# Substitutions in an antibody Fv against a Paenibacillus tail terminator

The binder covers a surface of the Paenibacillus tail terminator built mostly from β-strands, with a few loop residues. Arginines and aspartates occupy one part of this surface, while glycines, valines and aromatic residues fill much of the rest.

Target sequence: MALISEIEAIEAFIRAKYPQASYEKQTVPEQPTPGLFVVRFLRDGRTLETGMHYRIDRDYQIIHFARYPEETMPVMSELSAAIYAEGGLPDVHMRFEGFGFAQPVLTENKIYATVGVLQTTVREMKPQRQYDKINHIHPRYV

Starting Fv: VH: EVQLQQSGPELVKPGASVKMSCKASGYTRNDLEFHWVKQKPGQGLEWIGYIDVVLGIKKYNEKFKGKATLTSDKSSSTAYMELSSLTSEDSAVYYCARLWFEGYWGQGTLVTVSA VL: DIVMTQSPATLSVTPGDRVSLSCRASQSINNRLHWYRQKSHESPRLLIKYATELDSGIPSRFSGSGSGSDFTLSINSVEPEDVGVYYCQNATFFDSTFGSGTKLEIK

This is the structural model for those sequences.
Amino acid sequence: MALISEIEAIEAFIRAKYPQASYEKQTVPEQPTPGLFVVRFLRDGRTLETGMHYRIDRDYQIIHFARYPEETMPVMSELSAAIYAEGGLPDVHMRFEGFGFAQPVLTENKIYATVGVLQTTVREMKPQRQYDKINHIHPRYV
Amino acid sequence: EVQLQQSGPELVKPGASVKMSCKASGYTRNDLEFHWVKQKPGQGLEWIGYIDVVLGIKKYNEKFKGKATLTSDKSSSTAYMELSSLTSEDSAVYYCARLWFEGYWGQGTLVTVSA
Amino acid sequence: DIVMTQSPATLSVTPGDRVSLSCRASQSINNRLHWYRQKSHESPRLLIKYATELDSGIPSRFSGSGSGSDFTLSINSVEPEDVGVYYCQNATFFDSTFGSGTKLEIK
């Protein structure tokens, strides 16, 4: 799975709950507006689980901006509940391993931001070798 | 290649303030954040807080609120920490680091508070 | 704050010994745990990231295990160059707190 399609899947998950919000990927605008969500990739780690699979651990930052703290804390609390209830995004073979968020902080733009971190795991198949072309790939699916 | 270059050692008197810097090279500006860590001679590592240069967000370990002030300059990829009302308890090496990523550390800034 | 508890405080060993260092988090941090070694007068050096992932250039005698709140750094056969203080670090986004350290000494 490409990293961009994973960010898009996470954004789509949030957008399904908050269709009226605005969204940005990776880049935080210089002047963020109240109601904006930003989904940012933070880091990637790969672990070879078998001769056939990688486990890919990825952390994403989910940032929600609001004029007042009481406008963003409930949003992030509801998002947290939705993340734990959903457990993952099957279309991109993603499992949600955890999510937490901090208290809102006042930014230099005089609006509040609530920052959360979504921990995920994805399994990807190693590139097929000659003998693998004869048979189906035998990965473990999320 | 990522590098964190810190400012040189400081010898200061009690009650004064000191401001130190940490400059990153090899980073993109969209994902720069800096952590600060204190280490007194012969003692362990103590997390002070961080500043997110892109968001302008800061978070402090409660122990260091009022003691440390974190600032940054986006255009130069530089983070700053100012320590105020210095006492002998503030004599330490202060590191800047990236602690959620690949564990990049600056070389440390020695602060000595001497009467 | 997430409190990181390390044990033992000091570990005195003979070269070739197998050793294990313990780190416990006050709440689950999944696998977001880093291990560092600090030699005298140096910056900490990353050994293990995300509980189990050996950093580039670190000898294979080092390994990490654990998840959730209980973590172990193991050195299969200690070498004299392994002397130093070992720290675990909470690698979650919220806090980046450290354990108190384990000093590894050669007898």

Binder residues carry H: for the heavy chain or L: for the light chain, and target residues have no prefix. Numbering is sequential along each chain rather than by an antibody scheme. All structures and outcomes are computed, not measured: a model predicts each complex and rates its interface. Each trial makes one substitution in the incumbent, the best design so far.

## 1. H:Ile57 to Val

H:Ile57 to Val, in CDR-H2, leaves predicted affinity about the same, and the starting design remains the incumbent. The isoleucine rests against Val105, and the valine touches both Val105 and Val115. Elsewhere, L:Arg32 gains a salt bridge to Asp57, without evident benefit. Either β-branched side chain seems to suit this hydrophobic patch.

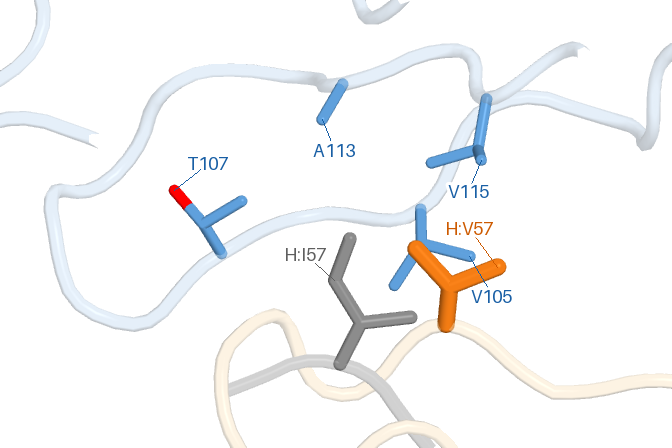
H:Ile57 to Val, with the old side chain in gray, the new one in orange, and target residues including Val105 and Val115 in blue. Throughout, dashed lines are the polar contacts of just the one model drawn; the text follows the consensus of the predictions, so the two can differ.

## 2. H:Trp100 to Asn

H:Trp100 to Asn, in CDR-H3, scores about level with the incumbent and is not kept. The tryptophan has no consistent target contact, whereas the asparagine makes a backbone hydrogen bond with Arg43. L:Arg32 again picks up Asp57, but H:Phe101 loses its packing against Arg43, so gains and losses may cancel.

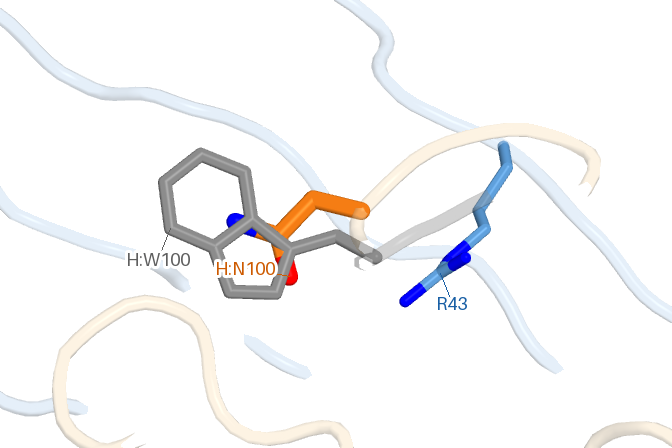
H:Trp100 to Asn, shown with Arg43.

## 3. H:Gly56 to Asp

With H:Gly56 to Asp, in CDR-H2, the design is predicted to bind worse, so glycine stays. The glycine makes no steady contact, and the variant cannot be placed reliably on the target, leaving no contacts to explain the result. The loop may need glycine's backbone freedom, or may tolerate a negative charge poorly.

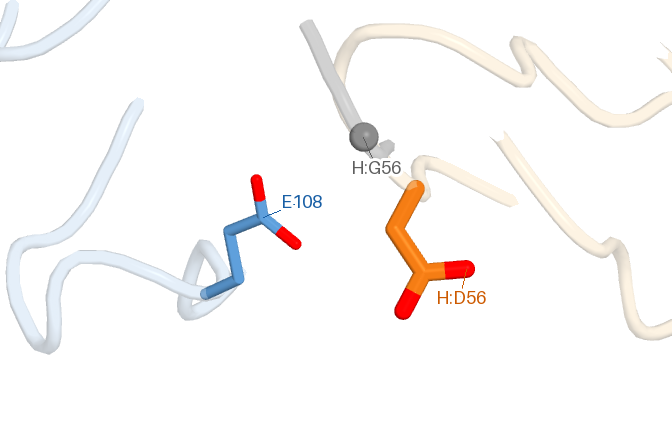
H:Gly56 to Asp, shown with Glu108.

## 4. L:Phe94 to Leu

L:Phe94 to Leu, in CDR-L3, makes little difference to predicted affinity, and the incumbent stands. The ring lies against Gly100 and Phe101 of the target, while leucine keeps Gly100 and trades Phe101 for Val117. An aliphatic side chain apparently covers this strand surface about as well as an aromatic one.

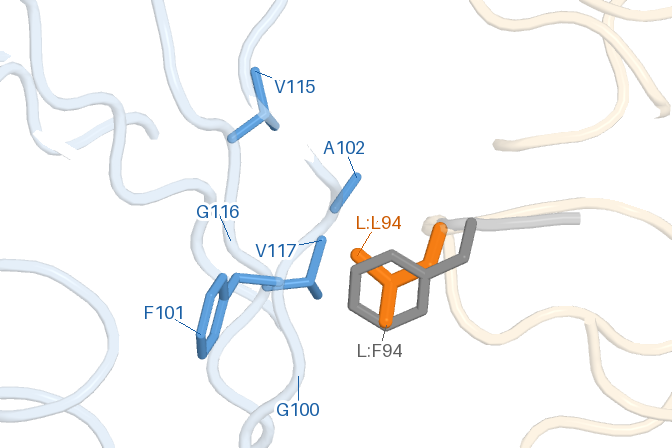
L:Phe94 to Leu, with the target segments Gly100–Ala102 and Val115–Val117.

## 5. L:Tyr50 to Arg

The variant carrying L:Tyr50 to Arg, in CDR-L2, is predicted to bind about as well as the incumbent and is set aside. Tyrosine packs against Arg43 and hydrogen bonds to it; arginine only grazes Gly45 and Asp57. H:Arg98 also comes near the like charge of Arg43. New packing of H:Phe101 against Asp59 and L:Phe94 against Val115 may compensate.

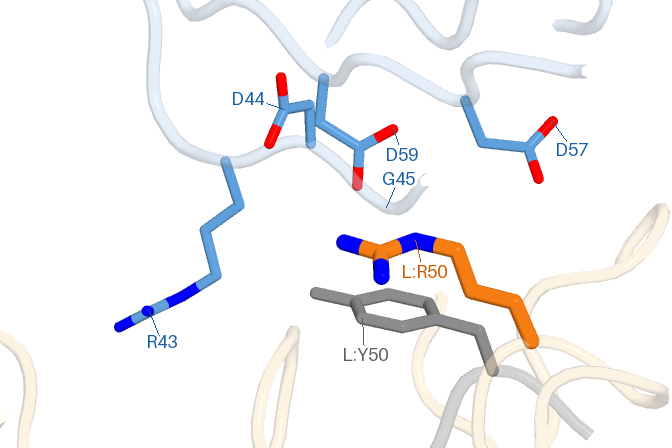
L:Tyr50 to Arg, with Arg43, Gly45, Asp57 and Asp59.

## 6. H:Ile57 to Trp

Predicted affinity is far lower after H:Ile57 to Trp, and isoleucine is retained. Where isoleucine sits against Val105, the tryptophan variant yields no trustworthy arrangement of the complex. Since valine is tolerated here, the likely problem is size: this part of CDR-H2 may have no room for an indole ring.

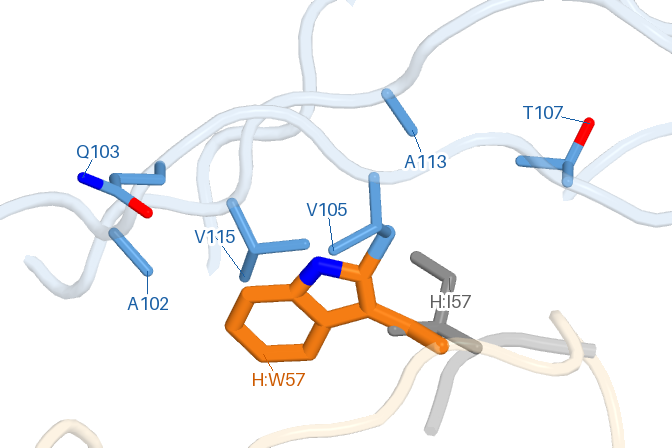
H:Ile57 to Trp, with target residues including Val105, Thr107 and Val115.

## 7. H:Phe101 to Gln

H:Phe101 to Gln, in CDR-H3, is predicted to bind more tightly and gives a new incumbent. The ring's packing against Leu42 and Arg43 is replaced by a hydrogen bond to the Leu42 backbone, an interaction that an amide can offer and a phenyl ring cannot. H:Trp100 now packs against Leu42, and L:Arg32 gains a salt bridge to Asp57 and a hydrogen bond to the Arg58 backbone, while L:Phe94 leaves Gly100. The same L:Arg32 contacts appear in trials 1 and 2 without a gain, so the change around Leu42 is the more plausible cause.

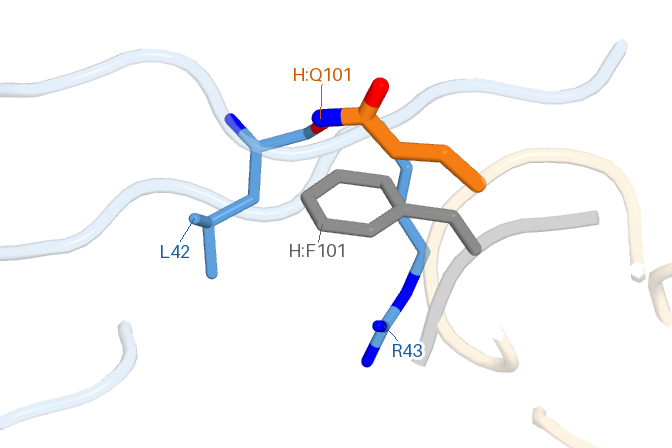
H:Phe101 to Gln, shown with Leu42 and Arg43.

## 8. L:Ala91 to Gln

L:Ala91 to Gln, in CDR-L3, scores above the incumbent and is carried forward. Alanine makes a backbone hydrogen bond with Arg43, whereas glutamine only brushes that residue. These contacts do not explain the gain, although the longer side chain might help support the surrounding loops.

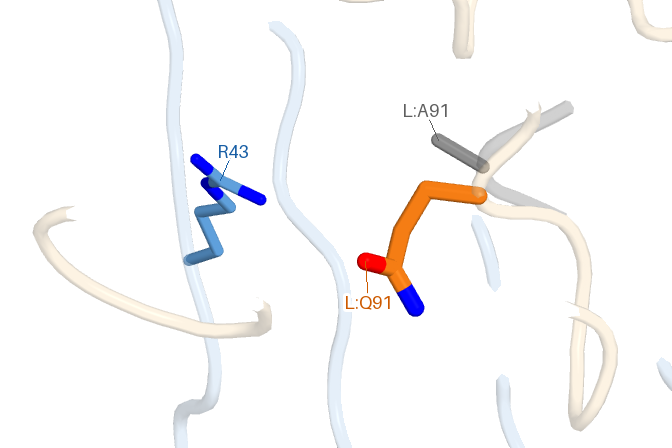
L:Ala91 to Gln, shown with Arg43.

## 9. L:Phe93 to Lys

After L:Phe93 to Lys, also in CDR-L3, the design is predicted to bind more weakly, and phenylalanine stays. Both side chains lie across Gly98, Phe99, Gly100, Val117 and Gln119. Glycines leave the strand backbone exposed, and a flat ring probably covers it better than a flexible, charged chain. A new salt bridge from the framework residue H:Lys74 to Glu108 does not make up the difference.

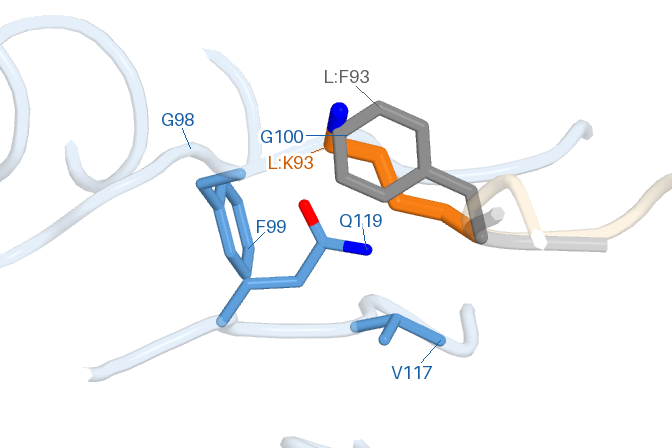
L:Phe93 to Lys, with Gly98, Phe99, Gly100, Val117 and Gln119.

## 10. L:Asn31 to Arg

Predicted affinity is higher with L:Asn31 to Arg, in CDR-L1, which joins the incumbent. Asparagine hydrogen bonds to Asp57. Arginine forms a salt bridge there, hydrogen bonds to Thr47, and lies along Thr47, Arg55 and Asp57; L:Thr52 also comes against Thr47. The added reach and charge pairing seem to outweigh the nearby positive charge of Arg55.

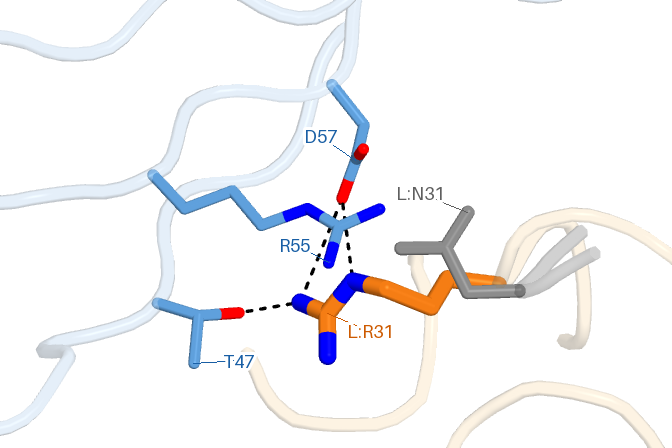
L:Asn31 to Arg, with Thr47, Arg55 and Asp57.

## 11. H:Val54 to Ala

H:Val54 to Ala, in CDR-H2, scores roughly even with the incumbent, which keeps its valine. Shortening the side chain removes its contact with Val28 and puts nothing steady in its place. L:Thr52 also loses its packing against Thr47. Neither contact appears to contribute much.

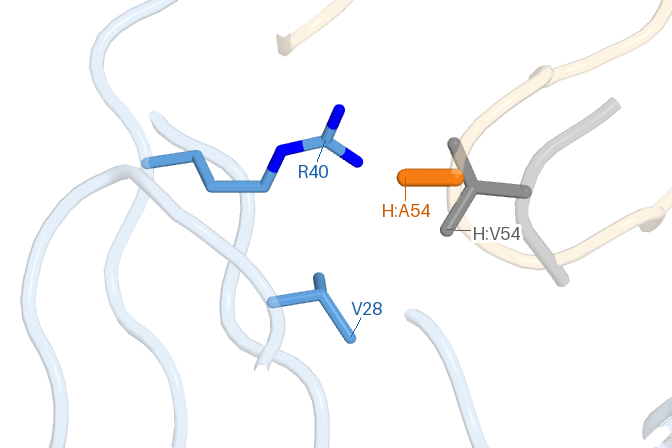
H:Val54 to Ala, shown with Val28 and Arg40.

## 12. L:Arg32 to Val

With L:Arg32 to Val, in CDR-L1, the design is predicted to bind far worse, and the substitution is dropped. Arginine forms salt bridges with Asp57 and Asp59, hydrogen bonds to the backbones of Arg58 and Thr120, and packs against Asp59 and Gln119. Valine scarcely reaches Asp59 and Gln119. The loss most likely reflects the missing guanidinium group, whose charge and hydrogen bond donors suit both carboxylates and backbone carbonyls.

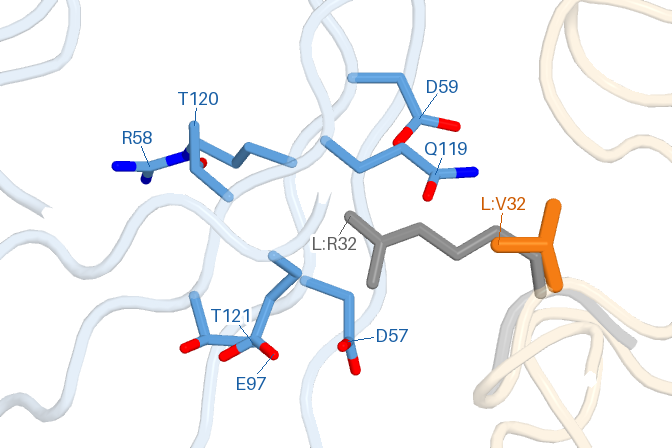
L:Arg32 to Val, with target residues including Asp57, Arg58, Asp59, Gln119 and Thr120.

## 13. H:Leu32 to His

H:Leu32 to His, in CDR-H1, is predicted to bind better and is adopted. Leucine has no lasting target contact, but histidine packs against Arg40 and hydrogen bonds to it, as a neutral imidazole is well suited to do. H:Trp100 and L:Gln91 also settle against Arg43. Together these gains appear to outweigh the loss of salt bridges from H:Asp52 to Arg40 and from H:Arg29 to Glu30, and of packing between H:Asn30 and Thr27.

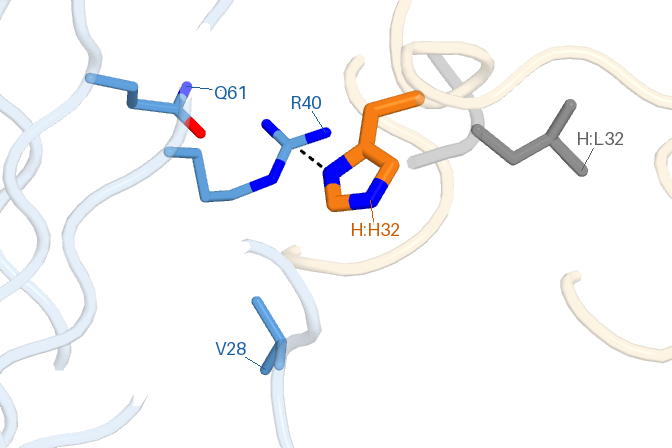
H:Leu32 to His, with Val28, Arg40 and Gln61.

## 14. L:Thr52 to Ala

Predicted affinity is essentially unchanged by L:Thr52 to Ala, in CDR-L2, so the incumbent holds. Threonine hydrogen bonds to Thr47, while alanine, lacking the hydroxyl, simply rests against it. The bond may be worth little because water can satisfy the same groups.

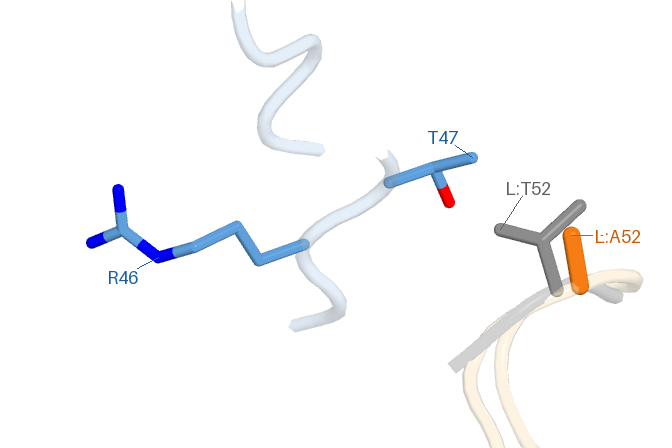
L:Thr52 to Ala, shown with Arg46 and Thr47.

## 15. L:Glu53 to Arg

L:Glu53 to Arg, in CDR-L2, scores below the incumbent and is discarded. Both residues hydrogen bond to the Arg46 backbone, and L:Arg31 even gains a bond to Thr121, so the contacts do not account for the drop. Reversing the charge may be unfavorable so close to a target arginine.

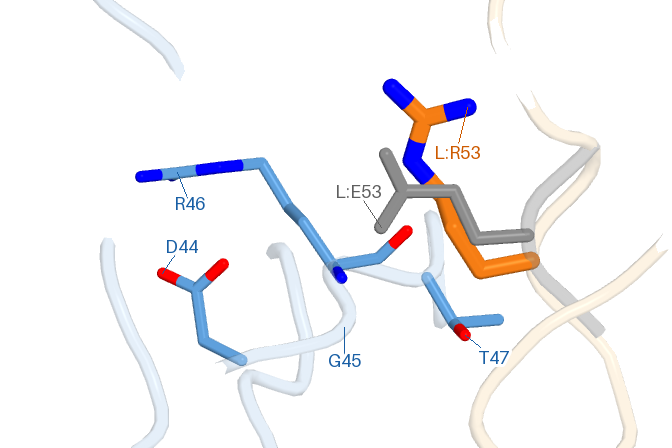
L:Glu53 to Arg, with Asp44, Gly45, Arg46 and Thr47.

## 16. L:Phe93 to Ile

Predicted affinity is lower with L:Phe93 to Ile, and phenylalanine is again retained. Isoleucine keeps Phe99, Gly100, Val117 and Gln119 but misses Gly98. L:Asn30 loses its hydrogen bond to Gln119, and H:Val54 its contact with Val28. Taken with the lysine result, this suggests that the site prefers a broad, flat ring and that hydrophobicity alone is not enough.

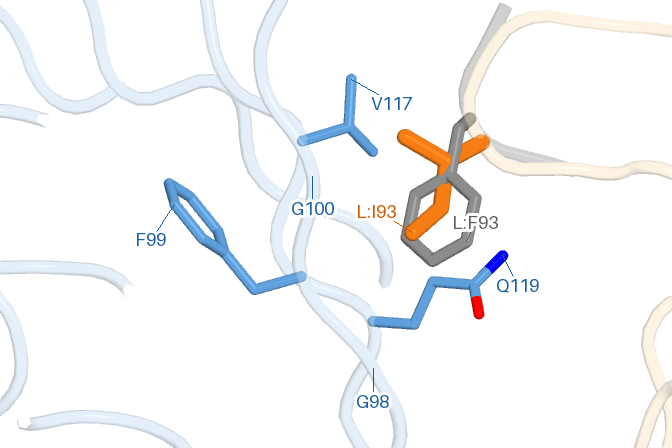
L:Phe93 to Ile, with Gly98, Phe99, Gly100, Val117 and Gln119.

## The final design and what the target wants

The best design is the incumbent from trial 13, which is predicted to bind far better than the start. It carries H:Phe101 to Gln, L:Ala91 to Gln, L:Asn31 to Arg and H:Leu32 to His.

Final Fv: VH: EVQLQQSGPELVKPGASVKMSCKASGYTRNDHEFHWVKQKPGQGLEWIGYIDVVLGIKKYNEKFKGKATLTSDKSSSTAYMELSSLTSEDSAVYYCARLWQEGYWGQGTLVTVSA VL: DIVMTQSPATLSVTPGDRVSLSCRASQSINRRLHWYRQKSHESPRLLIKYATELDSGIPSRFSGSGSGSDFTLSINSVEPEDVGVYYCQNQTFFDSTFGSGTKLEIK

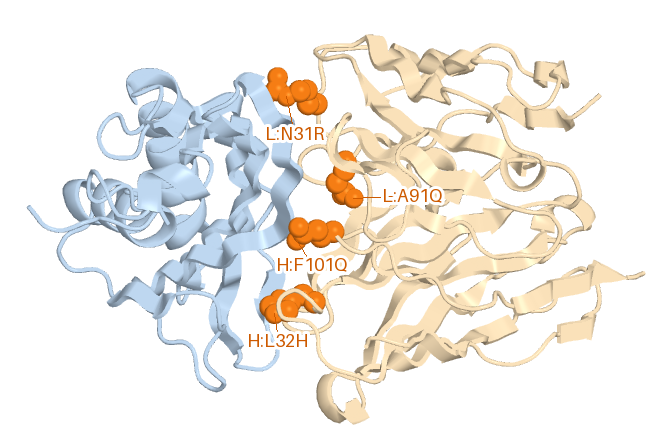
The whole final complex, with the target in pale blue, the binder in pale orange, and side chains that differ from the start as orange spheres.

The predictions favor long, positively charged side chains in CDR-L1, with L:Arg32 engaging Asp57, Asp59 and nearby backbone, and L:Arg31 also pairing with Asp57. They favor an aromatic ring at L:Phe93, over the flat stretch from Gly98 to Gly100, while neighboring L:Phe94 can also be leucine. Against Val105 and Val115, a compact hydrophobic residue such as H:Ile57 or its valine replacement fits.

Around Arg40, Leu42 and Arg43, the predictions prefer the polar H:His32, H:Gln101 and L:Gln91 to the nonpolar residues they replace. In the final complex H:His32 hydrogen bonds to Arg40 and L:Gln91 packs against Arg43, but H:Gln101 shows no steady contact, so its benefit may be indirect. H:Val54 and L:Thr52 tolerate alanine, and in the starting design H:Trp100 tolerates asparagine and L:Tyr50 arginine.

Above all, the predictions argue against trading L:Arg32 for a short nonpolar residue or putting tryptophan's bulk at H:Ile57. They also disfavor removing the ring of L:Phe93, placing aspartate at H:Gly56, and reversing the charge of L:Glu53.